Antibody Fv edits against an Asgard DUF86 protein

The target was a DUF86 domain-containing protein from the Asgard group of archaea. The site was mostly helical, with hydrophobic residues lying among charged and polar ones. All structures and binding effects described here were inferred by computation, and none was observed experimentally.

Target sequence: MIDQQRLARYKAKMQYIINNLDTAEPLTENPNDIEERALYYCLLTAIESTMDLMAMVIKDKGAIPKGDKTNIEFLKSEGLISSDLAEHLKKCNGLRNVLVHQYNGIDKEIVIESYSDVRETLNEVVNIIGGIIDES

Starting Fv: VH: QVQLVQSGAEVKKPGASVKVSCKASGYIFKVFNINWVRQAPGQGLEWMGEIKQFRGKTYYDEKFQGRVTMTRDTSISTAYMELSRLRSDDTAVYYCARMVGGPRRSLNYWGQGTTVTVSS VL: DIQMTQSPSFLSASVGDRVTITCRASQSISSWLAWYQQKPEKAPKRLIYKASNLASGVPSRFSGSGSGTEFTLTISSLQPEDFATYYCQQLNSTLLTFGQGTKLEIK

Co-folded model of the target and the binder:
């Protein structure tokens, strides 16, 4: 059972993820230097918030959330996400690590080209979790 | 509280068009696809098509291809279904329904239905 | 297109009866099948998703089973409120298909 306050936290985090992805979309079209950094921040933030959302689900199922990779595998083993989605989430996590650790070495064209796959991946997670909390 | 609220009943003459609206609330509209399903009097459910809310990509059943147009306005969380060149056998109740993905894939919330009557 | 055929099309039964409705797909749909209940002049209501999972708020007398091409919906002890039309739907492809429906009436 998810109480009203917990439900509100789920909905707020889901909206935050989608808002960052929405802000990022126009920034993929010939970004200047400032827009490029905003794009990186929006993608980083959306990915991290999605990992947090998954940790919330794991906790509410009575398990202990762990690192991002382990949490992805747990959701896969529970049948909540497909093998395909799990692999795409790991790629998103890889992009997040690049955005955090290799700021000056980032190839912006690779990030721009990644947006569509990241968007679809995170959208799918939000959809799945939305379906779970609708039934709680 | 997920809700899908549809526009009111319509009476049309053959050859006209009808546009039914479906306003969503209680969830993030862009995240869930909308399906349109119709039901002629005394008949079964007939799937018409699906619109993906994020980019508006559509999939139509072959029977309706060329006559149906599904659109959405994400700024007001509303989906639309327009059916053109109406015939008397298009008389039906038209439903919008929300598709949930993943292991719960199904039409989990439905609008109240919109009756469209096509008569001379 | 994947064709979905329900049987029977019409069923007459008494309160307390065990009722079974079947749905056959023209090709394998794995377990991507949902069941819906519809009462007169009402929108359909989801009962079962992924062949055998009971939706929230649906009484436990409803159950679903099957995979591949053969699926069943069972009502273990029929109640007065269960008289309705039941539809299966395949969700294995981008083009979705309903069965023709099974009308369940009181005997």
């Amino acid at each position: 059972m998810i109480d009203q306050q917990r439900l509100a936290r789920y909905k707020a985090k889901m909206q935050y993820i989608i808002n960052n992805l929405d802000t990022a979309e126009p920034l993929t079209e010939n970004p200047n230097d400032i827009e490029e950094r905003a794009l990186y921040y929006c993608l980083l933030t959306a990915i991290e918030s999605t990992m947090d959302l998954m940790a919330m689900v794991i906790k509410d199922k009575g398990a202990i959330p762990k690192g991002d990779k382990t949490n992805i595998e747990f959701l896969k083993s529970e049948g909540l996400i497909s093998s395909d989605l799990a692999e795409h989430l790991k790629k998103c996590n890889g992009l997040r690590n690049v955005l955090v650790h290799q700021y000056n070495g980032i190839d912006k064209e690779i990030v721009i080209e990644s947006y569509s796959d990241v968007r679809e991946t995170l959208n799918e997670v939000v959809n799945i979790i939305g379906g779970i909390i609708d039934e709680s | 509280q997920v809700q899908l609220v549809q526009s009111g009943a319509e009476v049309k003459k053959p050859g006209a068009s009808v546009k039914v609206s479906c306003k969503a609330s209680g969830y993030i509209f862009k995240v869930f696809n909308i399906n349109w399903v119709r039901q002629a009097p005394g008949q079964g459910l007939e799937w018409m098509g699906e619109i993906k809310q994020f980019r508006g990509k559509t999939y139509y059943d072959e029977k309706f291809q060329g006559r149906v147009t599904m659109t959405r306005d994400t700024s007001i969380s509303t989906a639309y279904m327009e059916l053109s060149r109406l015939r008397s056998d298009d008389t039906a109740v038209y439903y919008c329904a929300r598709m949930v993905g993943g292991p719960r894939r199904s039409l989990n919330y439905w609008g109240q239905g919109t009756t469209v009557t096509v008569s001379s | 297109d994947i064709q979905m055929t329900q049987s029977p099309s019409f069923l007459s039964a008494s309160v307390g009866d065990r009722v079974t409705i079947t749905c056959r797909a023209s090709q394998s749909i794995s377990s991507w099948l949902a069941w819906y209940q519809q009462k007169p002049e009402k929108a359909p209501k989801r009962l079962i998703y992924k062949a055998s999972n009971l939706a929230s708020g649906v009484p436990s007398r409803f159950s679903g089973s099957g995979s591949g091409t053969e699926f069943t919906l069972t009502i273990s002890s029929l109640q007065p409120e269960d008289f309705a039309t039941y539809y299966c739907q395949q969700l294995n492809s981008t083009l979705l298909t309903f069965g023709q429906g099974t009308k369940l009436e009181i005997k």

Numbering is sequential along each chain and follows no antibody scheme. Binder residues are marked heavy or light, and all others belong to the target. Each mutant was made from and compared with the current lead, initially the starting Fv.

With heavy p.Val31His, in CDR-H1, predicted affinity fell sharply. Valine had rested against Ile18, Val126 and Asn127, its backbone hydrogen-bonded to Asn127. The mutant could not be placed reliably, so its contacts were unknown, but a larger, polar ring may not have fitted this partly hydrophobic spot.

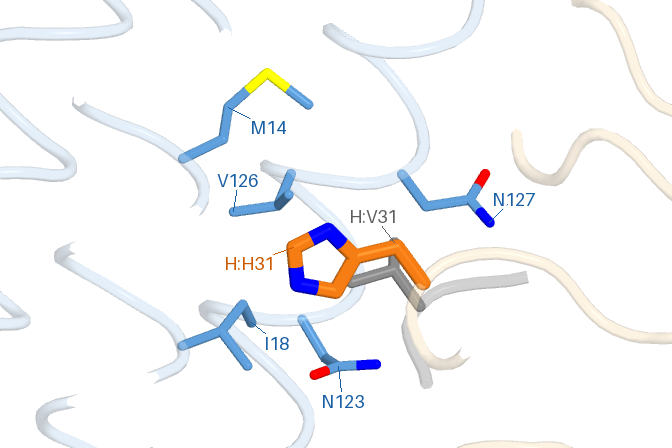
Heavy p.Val31His laid onto the earlier pose, with the old side chain gray, the new one orange, and target residues including Ile18, Val126 and Asn127 blue. Here and below, any dashes link polar atoms that lie close in one sampled model; the text follows the consensus of the predictions, so the two can differ.

Heavy p.Met99Leu, in CDR-H3, left computed binding about level. Both side chains only grazed Asn127. Nearby changes may have offset one another: heavy Arg104 gained a salt bridge to Glu135, while light Ser56 lost its backbone hydrogen bond to that residue.

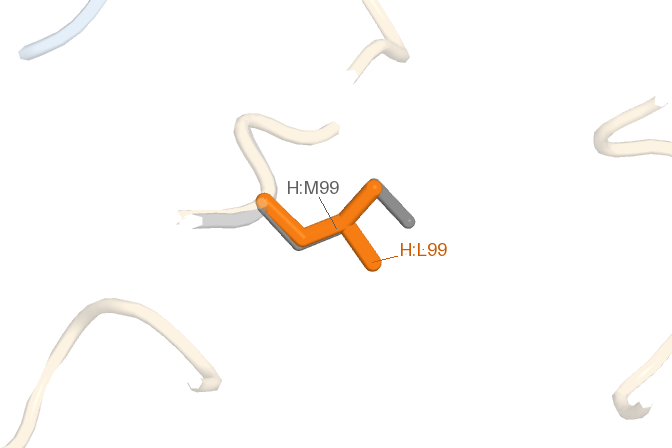
Heavy p.Met99Leu, with no target residue near enough to draw.

Heavy p.Arg104Leu, also in CDR-H3, was superior by the score and became the current lead. Leucine lay against Ile132 and Glu135 as arginine had, so no new partner explained the gain. A compact hydrocarbon side chain may have suited Ile132 better and been less costly to bury than a flexible, charged one.

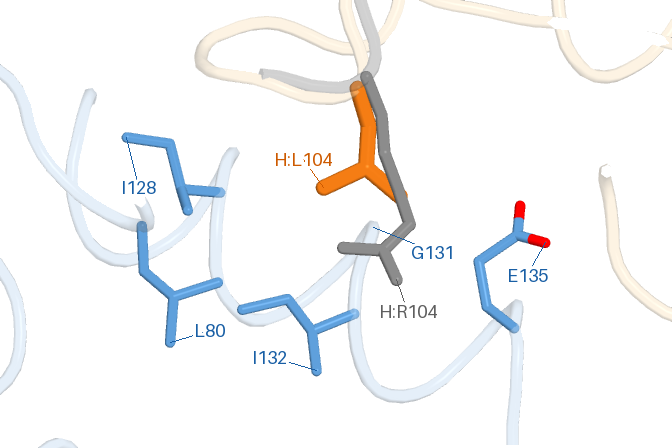
Heavy p.Arg104Leu among Leu80, Ile128, Gly131, Ile132 and Glu135.

After heavy p.Arg98Lys, at the base of CDR-H3, computed binding went down. Lysine retained the salt bridge to Asp134, suggesting that charge alone was insufficient. Arginine's longer reach and flat guanidinium group probably paired better with the carboxylate.

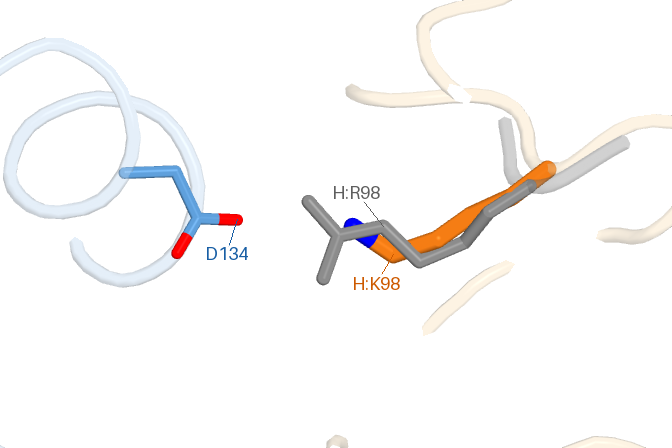
Heavy p.Arg98Lys beside Asp134.

The CDR-H1 edit heavy p.Phe32Tyr made little difference to predicted affinity. Phenylalanine had leaned on Asn127 and Gly130, whereas tyrosine leaned on Asn127 and hydrogen-bonded to its backbone. The new bond may have balanced the lost packing.

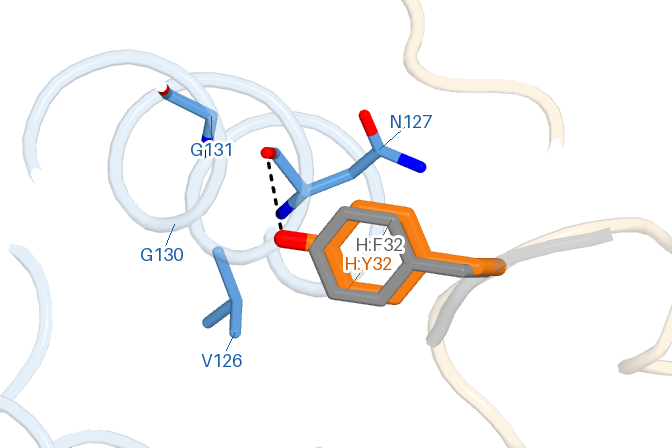
Heavy p.Phe32Tyr near Val126, Asn127, Gly130 and Gly131.

Heavy p.Gly102Asn, in CDR-H3, was inferior by the score. Glycine had brushed Ile128, and asparagine added only a faint contact with Leu80. The contacts explained little, though the amide may have been poorly suited to these hydrophobic neighbours, or the loop may have needed glycine's flexibility.

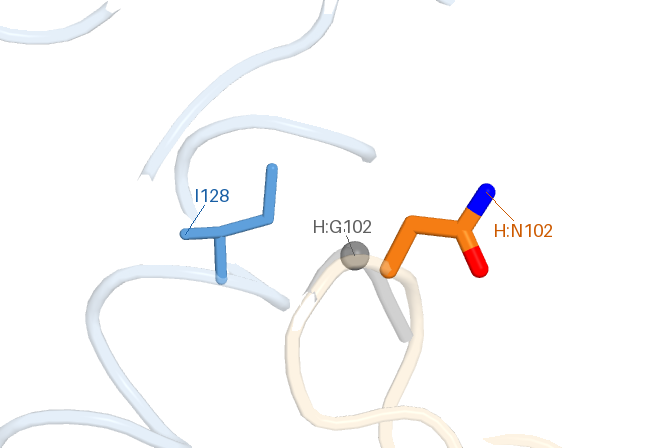
Heavy p.Gly102Asn next to Ile128.

For heavy p.Tyr109His, at the end of CDR-H3, computed binding held roughly steady. Tyrosine had pressed against Asp134, which the smaller histidine scarcely reached. That packing apparently contributed little.

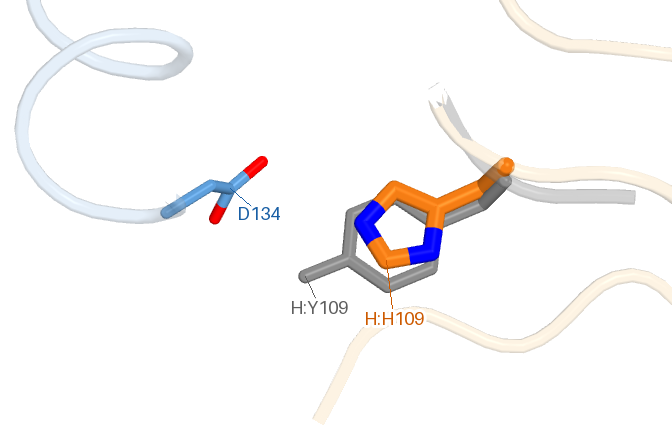
Heavy p.Tyr109His alongside Asp134.

Light p.Ala55Pro, in CDR-L2, was comparable to the current lead by the score. Proline, like alanine, only skimmed Glu135. Heavy Leu104 and light Ser56 lost their contacts with that glutamate, while heavy Asn108 gained a hydrogen bond to it, perhaps in compensation.

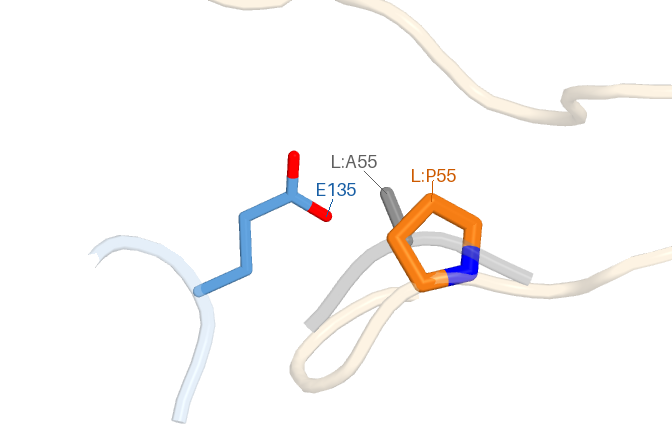
Light p.Ala55Pro near Glu135.

At the same position, light p.Ala55His left predicted affinity essentially unchanged. Unlike alanine, histidine lay closely against Glu135 and hydrogen-bonded to it. Heavy Asn108 also bonded to Glu135 and heavy Val2 met Asp134, but heavy Leu104 and light Ser56 again let go of Glu135. The glutamate seemed to exchange partners without net benefit.

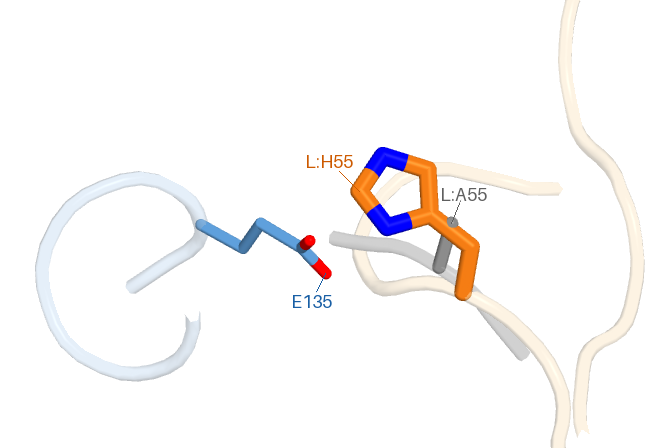
Light p.Ala55His beside Glu135.

With heavy p.Phe54Asp, in CDR-H2, predicted affinity rose, and this mutant, which also carried heavy Leu104, became the current lead. Phenylalanine had simply rested on Arg119. Aspartate kept that contact and added a salt bridge to Arg119 and a hydrogen bond to Asn123. These probably outweighed its closeness to the like-charged Asp22 and the new approach of heavy Arg55 to Arg119. CDR-H1 also shifted its packing, gaining Lys11 and Gly131 while heavy Ile28 and heavy Val31 left Ile18.

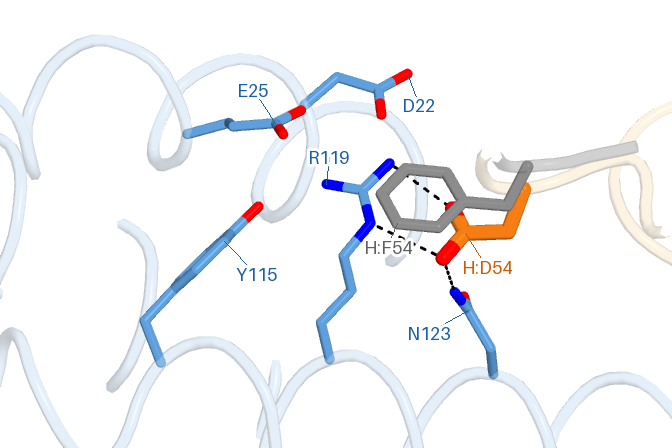
Heavy p.Phe54Asp among Asp22, Glu25, Tyr115, Arg119 and Asn123.

Heavy p.Pro103Gly, in CDR-H3, hardly moved computed binding. Proline's packing against Leu80 and Ile128 gave way to a hydrogen bond between the glycine and Leu80 backbones, and light Lys50 bonded to the backbone of Gly79. Polar contacts seemingly made up for hydrophobic ones.

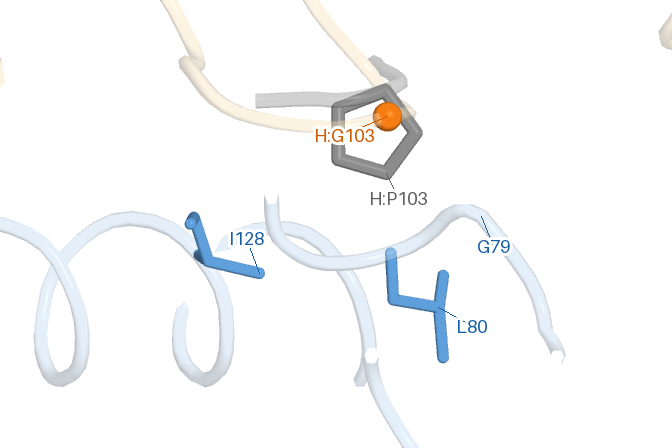
Heavy p.Pro103Gly near Gly79, Leu80 and Ile128.

In CDR-H1, heavy p.Ile28Thr was inferior by the score. Isoleucine had nestled against Lys11, Met14 and Gln15, while threonine made only glancing contact with Lys11, Gln15 and Ile18. It was probably too small and polar to cover this helix face.

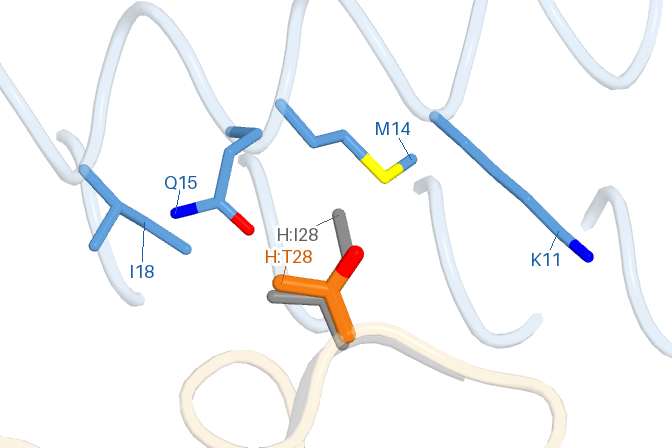
Heavy p.Ile28Thr facing Lys11, Met14, Gln15 and Ile18.

Heavy p.Gly26Thr, in the same loop, sent computed binding down steeply. Glycine's backbone had hydrogen-bonded to Lys11, but threonine held no lasting contact with the target. Heavy Ile28 moved from Lys11 and Gln15 toward Ile18, heavy Tyr27 met Lys11, and heavy Phe32 left Gly130. A branched residue may have been unable to adopt glycine's backbone shape, displacing the loop.

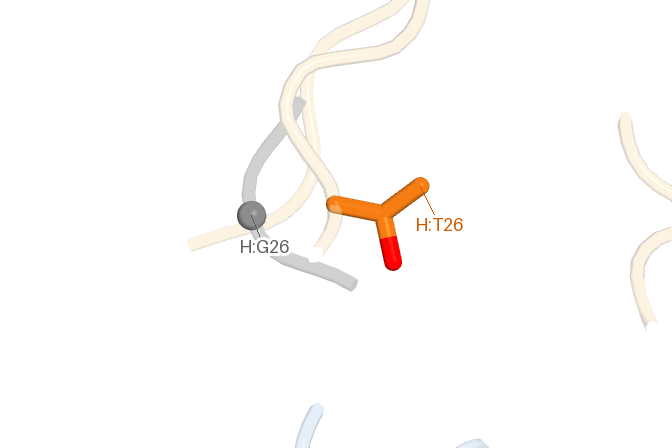
Heavy p.Gly26Thr, with the old binder laid onto the new pose and no target residue close enough to draw.

The CDR-H3 mutant heavy p.Arg105Lys was about even with the current lead by the score. Neither residue engaged the target consistently, which likely explained why this charge-preserving swap was tolerated.

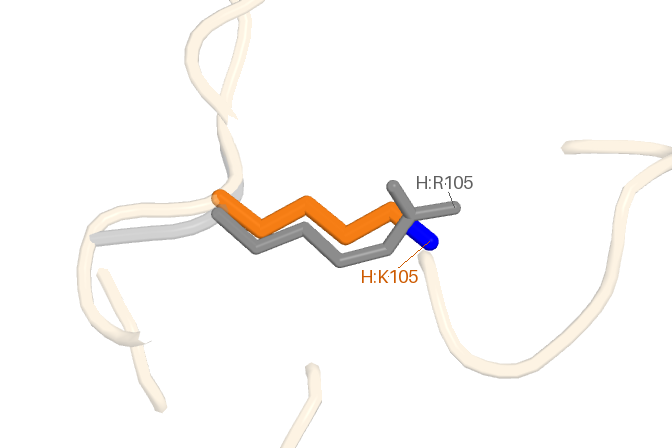
Heavy p.Arg105Lys, with no target residue within drawing range.

Following heavy p.Phe32Val, in CDR-H1, predicted affinity fell a long way. The ring had lain over Gly130 and Gly131, whereas valine merely brushed Asn127, and contacts around Glu135 were rearranged. Glycines leave a shallow hollow on a helix. Since tyrosine had been tolerated earlier, the position probably needed the size and flat face of an aromatic ring.

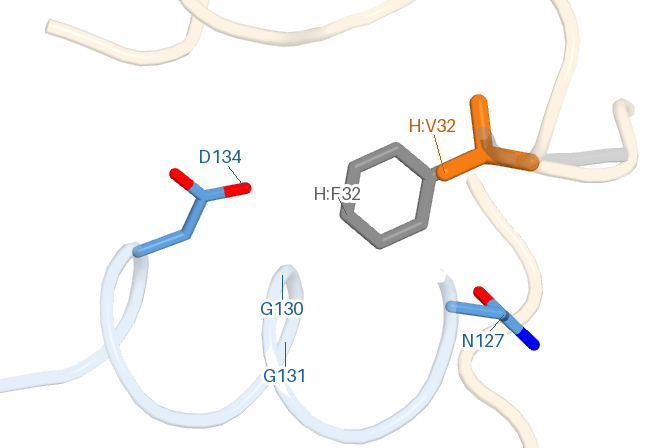
Heavy p.Phe32Val near Asn127, Gly130, Gly131 and Asp134.

When heavy p.Met99Leu was repeated in CDR-H3 of the current lead, computed binding stayed about the same. As before, both residues had only marginal contact with Asn127.

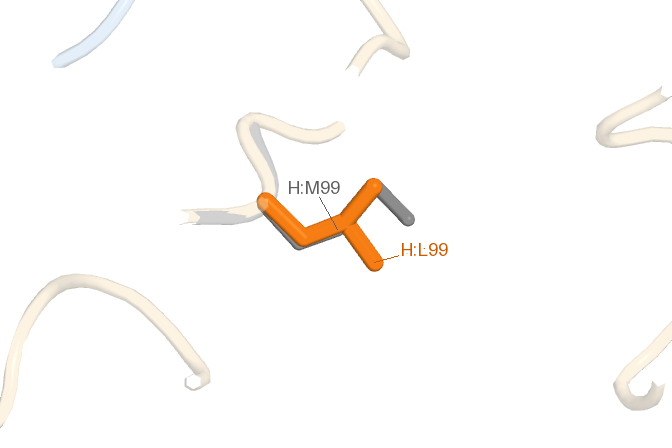
Heavy p.Met99Leu, with no target residue close enough to show.

The best design overall carried heavy p.Arg104Leu and heavy p.Phe54Asp and no other edit. Its predicted affinity was far above that of the starting Fv, and its interface was modelled with confidence.

Final Fv: VH: QVQLVQSGAEVKKPGASVKVSCKASGYIFKVFNINWVRQAPGQGLEWMGEIKQDRGKTYYDEKFQGRVTMTRDTSISTAYMELSRLRSDDTAVYYCARMVGGPLRSLNYWGQGTTVTVSS VL: DIQMTQSPSFLSASVGDRVTITCRASQSISSWLAWYQQKPEKAPKRLIYKASNLASGVPSRFSGSGSGTEFTLTISSLQPEDFATYYCQQLNSTLLTFGQGTKLEIK

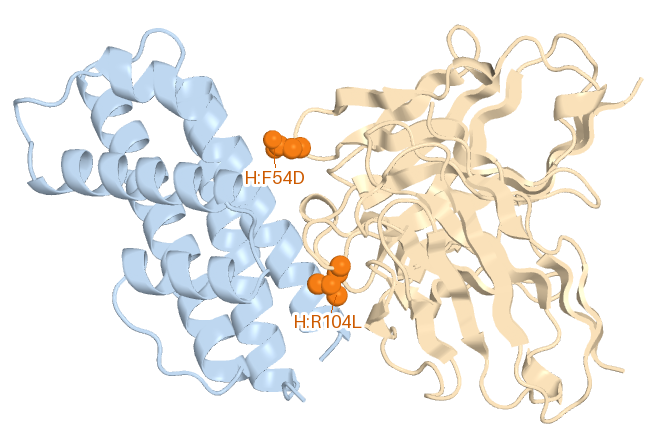
The whole final complex, with the target pale blue, the binder pale orange, and the side chains from heavy p.Phe54Asp and heavy p.Arg104Leu as orange spheres.

The predictions favored aspartate at heavy 54, facing Arg119 and Asn123, and hydrophobic leucine at heavy 104, against Ile132. They also favored keeping arginine at heavy 98 for Asp134 and glycine at heavy 102. CDR-H1 appeared to carry much of the interface, with glycine at heavy 26, a sizeable hydrophobic residue at heavy 28, compact valine at heavy 31 and an aromatic ring at heavy 32. Salt bridges from heavy Lys30 to Asp22, heavy Arg55 to Glu25 and light Arg46 to Glu135 were present but untested. The substitutions tried at heavy 99, 103, 105 and 109 and at light 55 made little difference, even when they added hydrogen bonds. The changes to avoid, according to the predictions, were giving side chains to the glycines at heavy 26 and 102, shrinking heavy 28 or 32, putting a bulky polar ring at heavy 31, and treating lysine as equivalent to arginine at heavy 98.